Redesigning a minibinder against a HIT family protein

The target was a HIT family protein from Actinomycetes, or possibly one domain of it: MTVPKGWFSSVDRNCVFCAIVSGAMPASVVHEDEDLIAFCDLMPINRGHVLVVPKRHATNLAELPEETGALMFPLAQRLAARIRDSALPADGINLILADGRAAGQTVFHVHLHVIPRMVNDGFALHGGAREATRSDLDQVAGLLRANP

The starting design was a minibinder of 75 residues: SEKAKKNLEISKERAESVKDNPSFHKALLYYAAYYEAEIKEAEGDYEGVKEAEEKMREIKKDMKENGLMEGFYQI

Co-folded model of the target and the binder:
Amino acid sequence: MTVPKGWFSSVDRNCVFCAIVSGAMPASVVHEDEDLIAFCDLMPINRGHVLVVPKRHATNLAELPEETGALMFPLAQRLAARIRDSALPADGINLILADGRAAGQTVFHVHLHVIPRMVNDGFALHGGAREATRSDLDQVAGLLRANP
Amino acid sequence: SEKAKKNLEISKERAESVKDNPSFHKALLYYAAYYEAEIKEAEGDYEGVKEAEEKMREIKKDMKENGLMEGFYQI
């Protein structure tokens, strides 16, 4: 049974990034090809903060085709290089992808942040990192290994 | 400005499809007016640009007063 995509859900038609891809909303585009678009974040952490976005809607990593994901990282690498080679201040670069609300995802269309960073720029990745035992690490690795 | 005319039609169509989402609906109407201003500027219609920009200001003011600004953002 084939049903038009929009008939079952308002989520795709309510997606800001889909609106940008279609032209319904403007963006400051820094790259566009058949598969990807990259544009400036509207609420940048620092000047030069851009988003790498697949044109086809994928809510999260599970929905993102691996071949599309493979295109996103090299583009982010090139954009990071352009930032470093520009007049924009950048002592470092963060690449951040949030998958799910718990990771801080607020637009449910996969996007990879490319964020210029400066020493003491006020942005922090918080976490209570703790030392783990070898035994626990091996157990976790066992849970994550691909099946034979 | 053929791109702006195409984008204006896309904005209007998307806005009609999301009337049940007031914040996003109004954000799309704001950007439809944005594209109207681009078209009017390309035509040399200065009064038309002014009218479109006033529409943008009115929509944004209404959105702020009614707590609908998330339509512009990922919040």
């Amino acid at each position: 049974m084939t049903v038009p995509k929009g008939w079952f859900s308002s989520v795709d038609r309510n997606c800001v990034f889909c609106a940008i891809v279609s032209g319904a909303m403007p963006a400051s585009v820094v790259h566009e090809d058949e598969d990807l678009i990259a544009f400036c974040d509207l609420m940048p952490i620092n000047r030069g903060h851009v988003l790498v976005v697949p044109k086809r809607h994928a809510t999260n990593l599970a929905e993102l085709p691996e071949e599309t994901g493979a295109l996103m990282f090299p583009l982010a690498q090139r954009l990071a290089a352009r930032i470093r080679d520009s007049a924009l201040p950048a002592d470092g670069i963060n690449l951040i992808l949030a998958d799910g609300r718990a990771a801080g995802q607020t637009v449910f269309h996969v996007h990879l942040h490319v964020i210029p960073r400066m020493v003491n720029d006020g942005f922090a990745l918080h976490g209570g990192a703790r030392e783990a035992t070898r035994s626990d690490l091996d157990q976790v690795a066992g849970l994550l290994r691909a099946n034979p | 400005s053929e791109k702006a005319k195409k984008n204006l039609e896309i904005s209007k169509e998307r806005a009609e499809s999301v009337k049940d989402n007031p914040s996003f609906h109004k954000a799309l109407l704001y950007y439809a007016a944005y594209y109207e201003a681009e078209i009017k500027e390309a035509e040399g219609d200065y009064e038309g640009v002014k009218e479109a920009e006033e529409k943008m200001r009115e929509i944004k003011k209404d959105m702020k007063e009614n707590g609908l600004m998330e339509g512009f953002y990922q919040i």

The site centred on a short target helix and its flanking loops, with Arg13, Asn14 and Cys15 on one side and the largely nonpolar Gly23, Ala24, Met25 and Pro26 on the other. The binder's first two helices lay against this stretch, and its tail reached the target's Met43. All structures and outcomes here are computed predictions, not laboratory measurements.

In round 1, after the binder's Arg14 was changed to Trp, the complex was predicted to be more stable. The arginine, on the first helix, had touched only the target's Arg13, a like charge. Tryptophan kept that contact, hydrogen bonded to Arg13's backbone and spread across the target's Trp7, Val11, Cys18, Ala19, Ser22 and Ala24. Its broad ring probably covered nonpolar surface that arginine had left open. This became the best design so far.

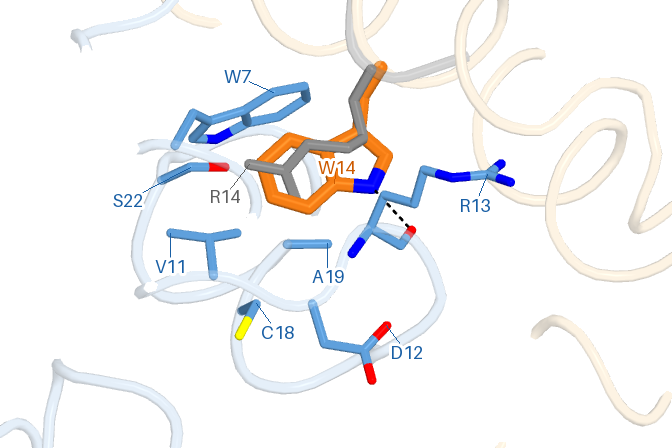
Arg14 to Trp, with the old side chain gray, the new one orange and target residues, including Trp7, Arg13 and Ala19, blue. Here and below, any dashes link polar atoms that lie close in one sampled model; some don't hold up in repeat predictions, and the text doesn't count them.

In round 2, the Val18 to Tyr variant lost much of its predicted affinity. Both side chains, on the first helix, rested against the target's Arg13, while the binder's Trp14 switched its hydrogen bond to the target's Ser22. These contacts hardly explain the loss, though tyrosine may have been too bulky. Valine stayed.

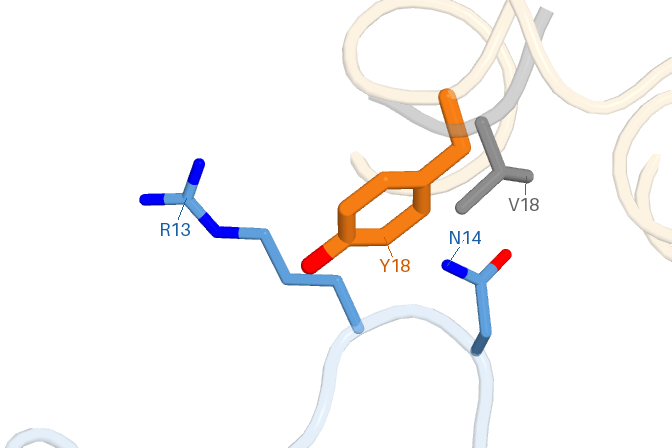
Val18 to Tyr beside the target's Arg13 and Asn14.

Round 3's change, Ser11 to Ala, was about neutral for predicted binding. This first-helix position still touched the target's Ala24 but gave up a hydrogen bond to its backbone, suggesting that the bond was worth little. The change was set aside.

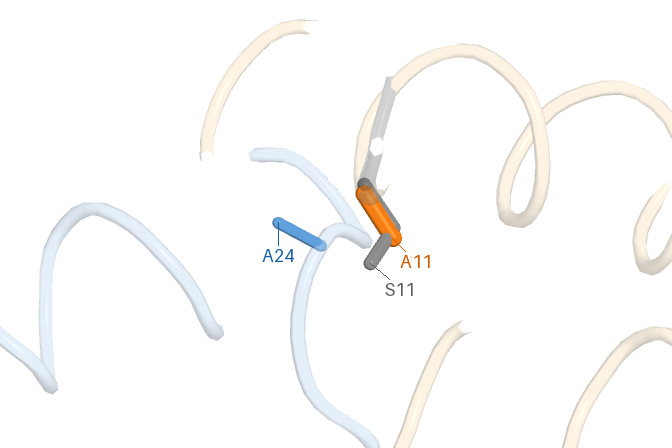
Ser11 to Ala beside the target's Ala24.

Following Gly71 to Tyr in round 4, the modelled complex was about equally stable. Glycine, in the binder's tail, had only grazed the target's Met25, whereas tyrosine lay against the target's Val16. The new contact brought no clear benefit, and the change was not adopted.

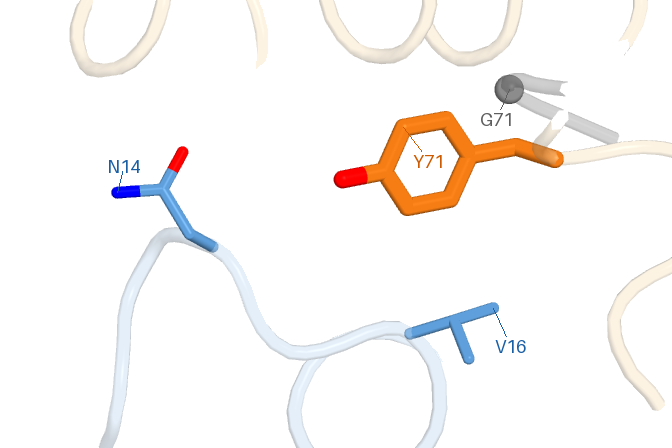
Gly71 to Tyr with the target's Asn14 and Val16.

Round 5's variant, Trp14 to Val with Phe24 to Ala, lost predicted affinity heavily and was dropped. Phe24, on the second helix, had covered the target's Asn14, Cys15, Val16 and Met25. With both rings gone, the binder could not be placed reliably on the target, perhaps because too little nonpolar contact remained.

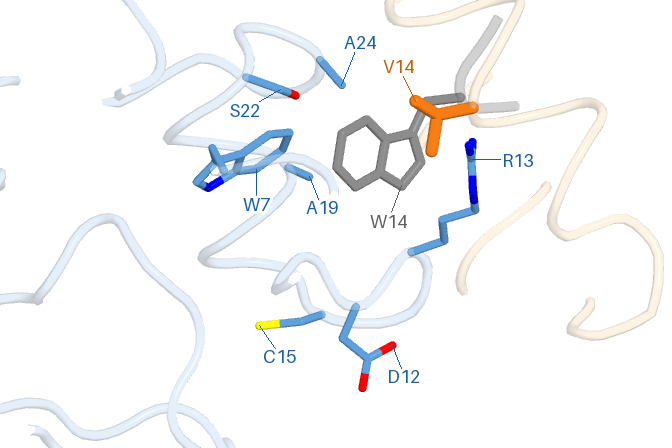
Trp14 to Val with the target's Arg13, Ala19, Ser22 and Ala24.

In round 6, Ser11 to Ala, Ala27 to Leu and Gly71 to Tyr together helped predicted binding. Leu27, on the second helix, reached the target's Met25, where alanine had made no lasting contact. Ala11 and Tyr71 met the target's Ala24 and Val16 as before. Since each of those was neutral alone, leucine seems the likeliest contributor, though it was never tried separately. All three were carried forward.

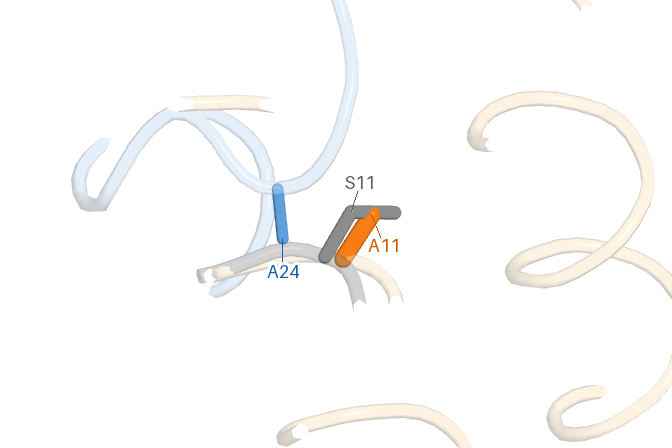
Ser11 to Ala next to the target's Ala24.

After Ala11 to Leu and Ile75 to Gln in round 7, the complex was predicted to be far less stable. Leu11 still touched the target's Ala24, but the binder's Ile10 and Trp14 lost the target's Ser22 and Cys18, respectively. At the tail's end, glutamine lost isoleucine's faint contacts. Leucine may have crowded the first helix, but the effects cannot be separated, and neither change was kept.

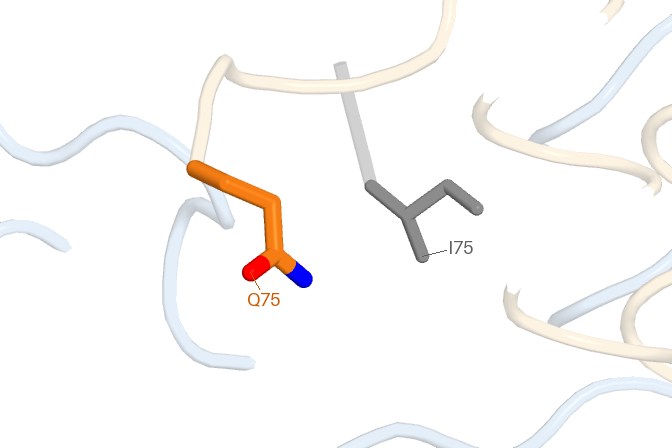
Ile75 to Gln, with the old binder laid onto the new pose and no target residue near enough to draw.

In round 8, the Arg57 to Glu variant roughly kept its predicted affinity. Neither residue, on the third helix, made steady contact with the target, which probably explains why reversing the charge mattered so little. Arginine stayed.

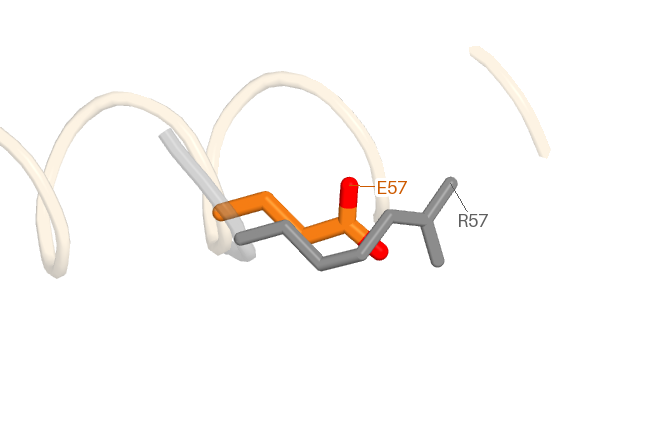
Arg57 to Glu, with no target residue near enough to draw.

Round 9's changes, Val18 to Ala and Glu41 to Lys, helped predicted binding, and both joined the best design so far. Alanine gave up valine's contact with the target's Arg13, and position 41, on the second helix, had no steady target contact before or after. The binder's Trp14 moved its hydrogen bond to the target's Ser22, but it had also done so in round 2, so the contacts leave this gain unexplained.

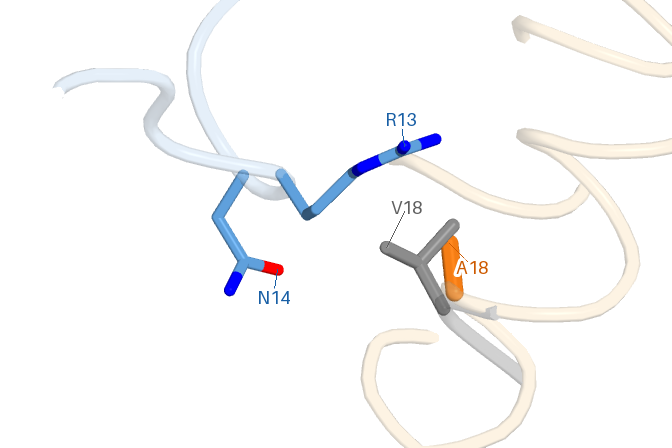
Val18 to Ala near the target's Arg13 and Asn14.

Following Trp14 to Phe, Phe24 to Tyr and Ile75 to Met in round 10, the modelled complex was much less stable. Phe14, smaller and lacking a ring nitrogen, lost the target's Val11 and the bond to its Ser22. Met75 loosened the packing that isoleucine had by then made with the target's Asp41 and Met43. Tyr24 added hydrogen bonds to the target's backbone at Arg13 and Cys15, but these did not rescue the set, which was discarded.

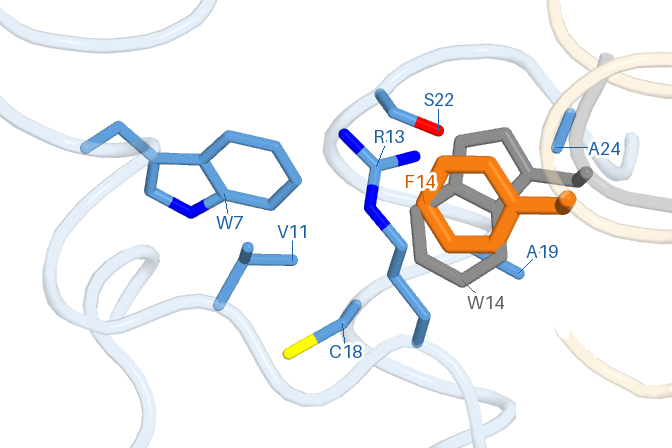
Trp14 to Phe among the target's Val11, Arg13, Cys18 and Ser22.

In round 11, the variant with Ile10 to Phe, Trp14 to Met and Tyr35 to Leu lost a great deal of predicted affinity. Phe10 reached the target's Trp7 and Phe8, but Met14 held only its Arg13 and Ala19. On the second helix, Leu35 lost tyrosine's hydrogen bonds to the target's backbone at Gly23 and Met25, along with most of its packing. Those losses probably outweighed the new contacts, and nothing was kept.

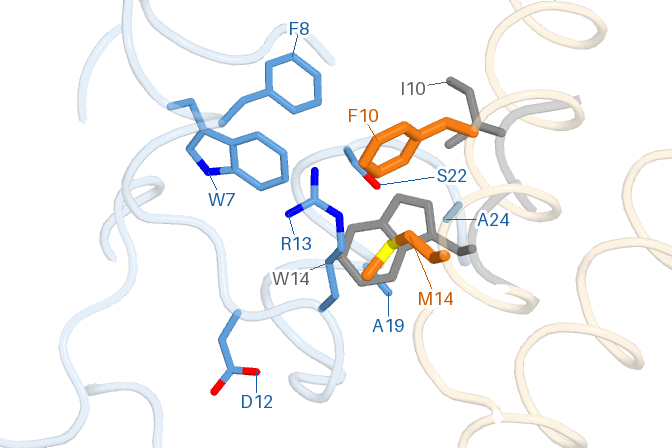
Trp14 to Met and Ile10 to Phe with the target's Trp7, Phe8, Arg13 and Ala19.

Round 12's change, Phe24 to Asp, badly hurt predicted binding and was rejected. Aspartate still touched the target's Asn14 and Cys15, but traded packing against its Val16 for a backbone hydrogen bond, and the binder shifted position. Burying a charge means stripping away its water, a cost that this bond probably could not repay.

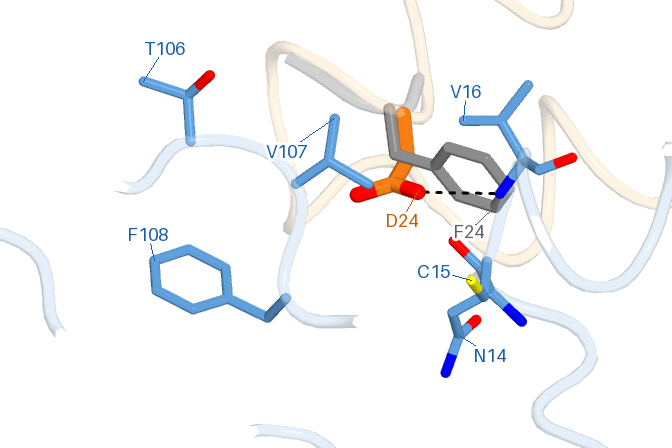
Phe24 to Asp near the target's Asn14, Cys15 and Val16, with the old binder laid onto the new pose.

With Trp14 to Ser, Tyr34 to Val and Gln74 to Ala in round 13, the complex was computed to be far less stable. Ser14 merely brushed the target's Ala24, and Val34, on the second helix, no longer reached its Pro26. In the tail, Ala74 lost glutamine's hydrogen bond to the target's Thr106 backbone. Each shorter side chain gave up contact, so all may have contributed, and none was retained.

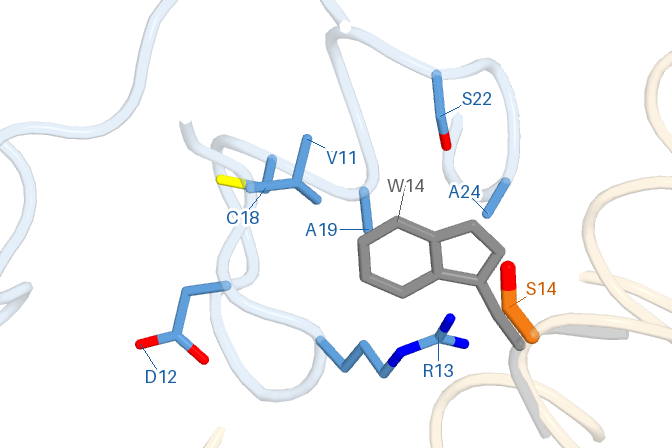
Trp14 to Ser with the target's Cys18, Ala19, Ser22 and Ala24.

Round 14's variant, Trp14 to Leu with Tyr73 to Met, fell sharply in predicted affinity and was dropped. Leucine reached only the target's Arg13 and Ala19, and the tail's Met73 lost tyrosine's contact with the target's Met43. Being nonpolar may not be enough at position 14, although the tail change could share the blame.

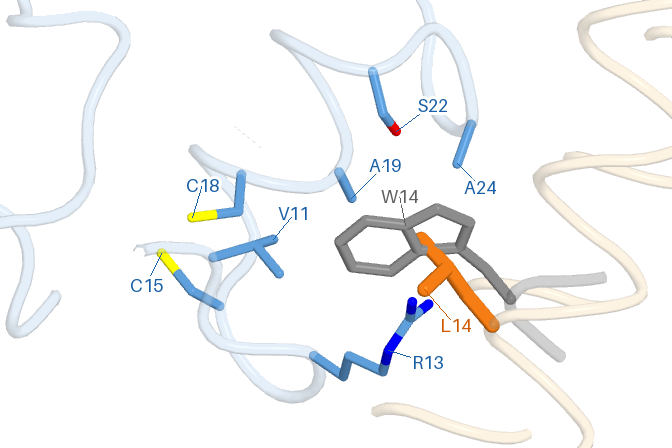
Trp14 to Leu with the target's Val11, Arg13 and Ala19.

In round 15, Leu28 to Asp severely hurt predicted binding. Leucine, on the second helix, had rested against the target's Met25, and with aspartate no dependable bound arrangement emerged. A charge was probably a poor partner for the oily methionine side chain, and it may also have unsettled the binder's own fold. Leucine stayed.

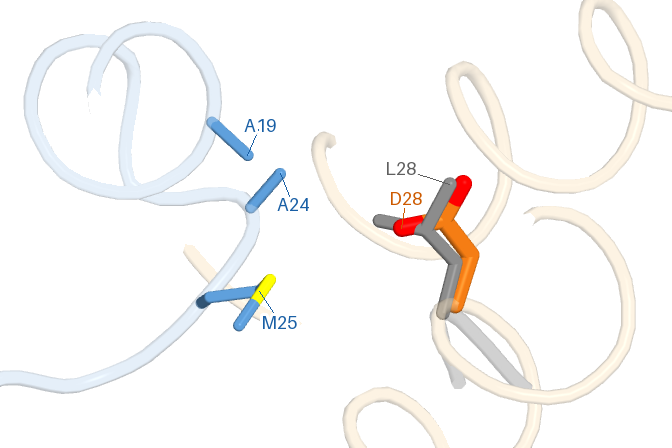
Leu28 to Asp near the target's Ala19, Ala24 and Met25, with the variant laid onto the earlier design's pose.

Following Trp14 to Asn and Gln74 to Val in round 16, the modelled complex was far less stable. Asparagine kept a hydrogen bond to the target's Ser22 but packed only against its Ala24, hinting that the bond was no substitute for the ring. Val74 still touched the target's Val107 but lost the bond to its Thr106. Neither change was kept.

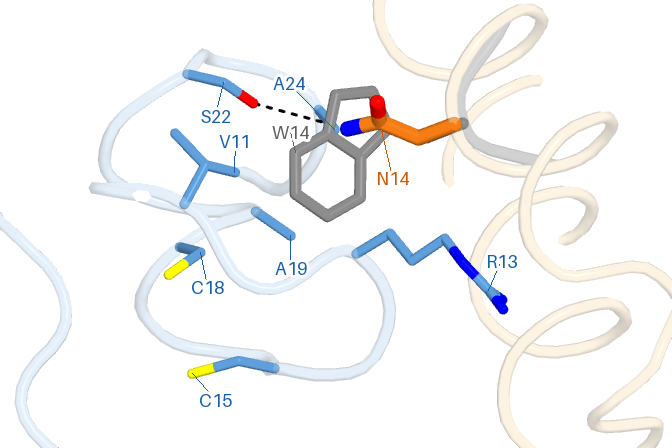
Trp14 to Asn with the target's Ala19, Ser22 and Ala24.

In round 17, the variant with Phe24 to Trp and Gln74 to Phe lost predicted affinity and was set aside. Trp24 added the target's Ala19 and Met25 and bonded to its Arg13 backbone. Meanwhile Phe74 lost the bond to the target's Thr106, and the binder's Tyr35 slipped off the target's Ala24. Either the missing bond or crowding by the larger rings could have been responsible.

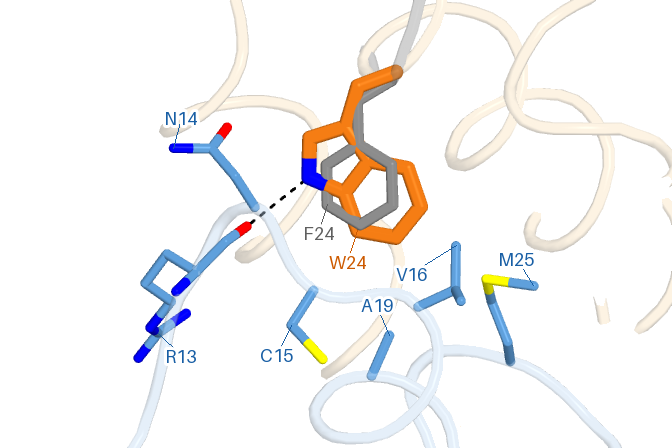
Phe24 to Trp among the target's Arg13, Val16, Ala19 and Met25.

Round 18's change, Ala11 to Glu, greatly hurt predicted binding. Glutamate still touched the target's Ala24, but the binder's Tyr35 lost its bond to the target's Met25 backbone and its contact with the neighbouring Pro26. Since serine and alanine had both been tolerated, this spot probably had little room for a long, charged side chain. Alanine stayed.

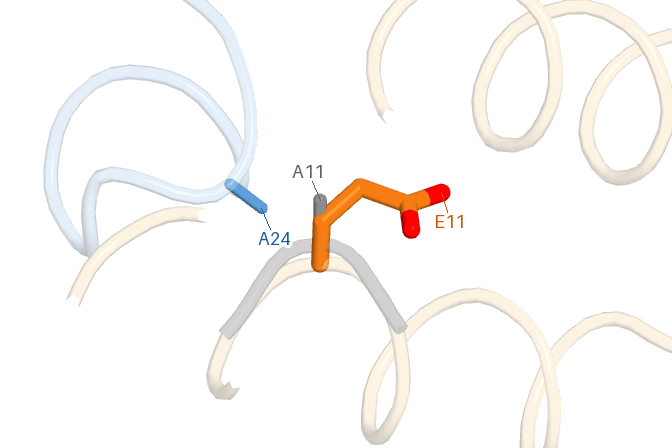
Ala11 to Glu beside the target's Ala24.

After Trp14 to Arg, Tyr31 to Arg and Tyr35 to Phe in round 19, the complex was predicted to be much less stable, and the set was rejected. No trustworthy placement was found, so only the old contacts offer clues. The changes removed tryptophan's broad ring, put a charge where Tyr31 had covered the target's Met25 and Pro26, and took away Tyr35's hydrogen-bonding hydroxyl.

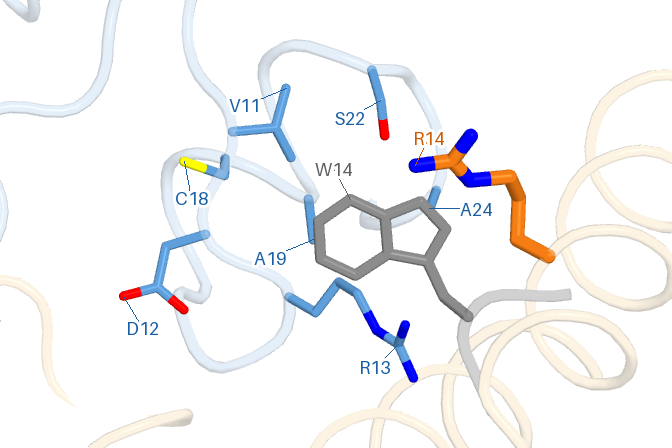
Trp14 to Arg with the target's Val11, Arg13, Ala19 and Ser22.

The best design overall came from round 9 and was predicted to bind far better than the start. It carried Ser11 to Ala, Arg14 to Trp, Val18 to Ala, Ala27 to Leu, Glu41 to Lys and Gly71 to Tyr.

Its sequence was: SEKAKKNLEIAKEWAESAKDNPSFHKLLLYYAAYYEAEIKKAEGDYEGVKEAEEKMREIKKDMKENGLMEYFYQI

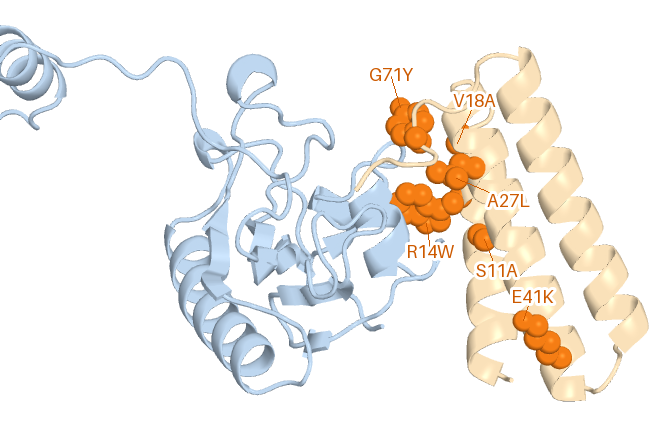
The whole final complex, with the target pale blue, the binder pale orange and side chains that differ from the start as orange spheres.

For this target, the predictions favor tryptophan at binder position 14, spread over the target's Val11, Arg13, Cys18, Ala19, Ser22 and Ala24. It improved the design on its own, and every variant that replaced it fared far worse, though always with other changes present. They also favor a nonpolar face on the second helix, with Phe24 against the target's Asn14 through Val16, and Leu27, Leu28, Tyr31 and Tyr34 around its Met25 and Pro26. The hydrogen bonds from the binder's Tyr35 and Gln74 to the target's backbone look worth preserving, although neither position was changed alone.

Beside these anchors, the predictions favor small side chains, such as alanine or serine at binder position 11 and alanine or valine at 18. They argue against acidic residues at 11, 24 and 28, a bulky ring at 18, and giving up broad nonpolar packing for the sake of a hydrogen bond.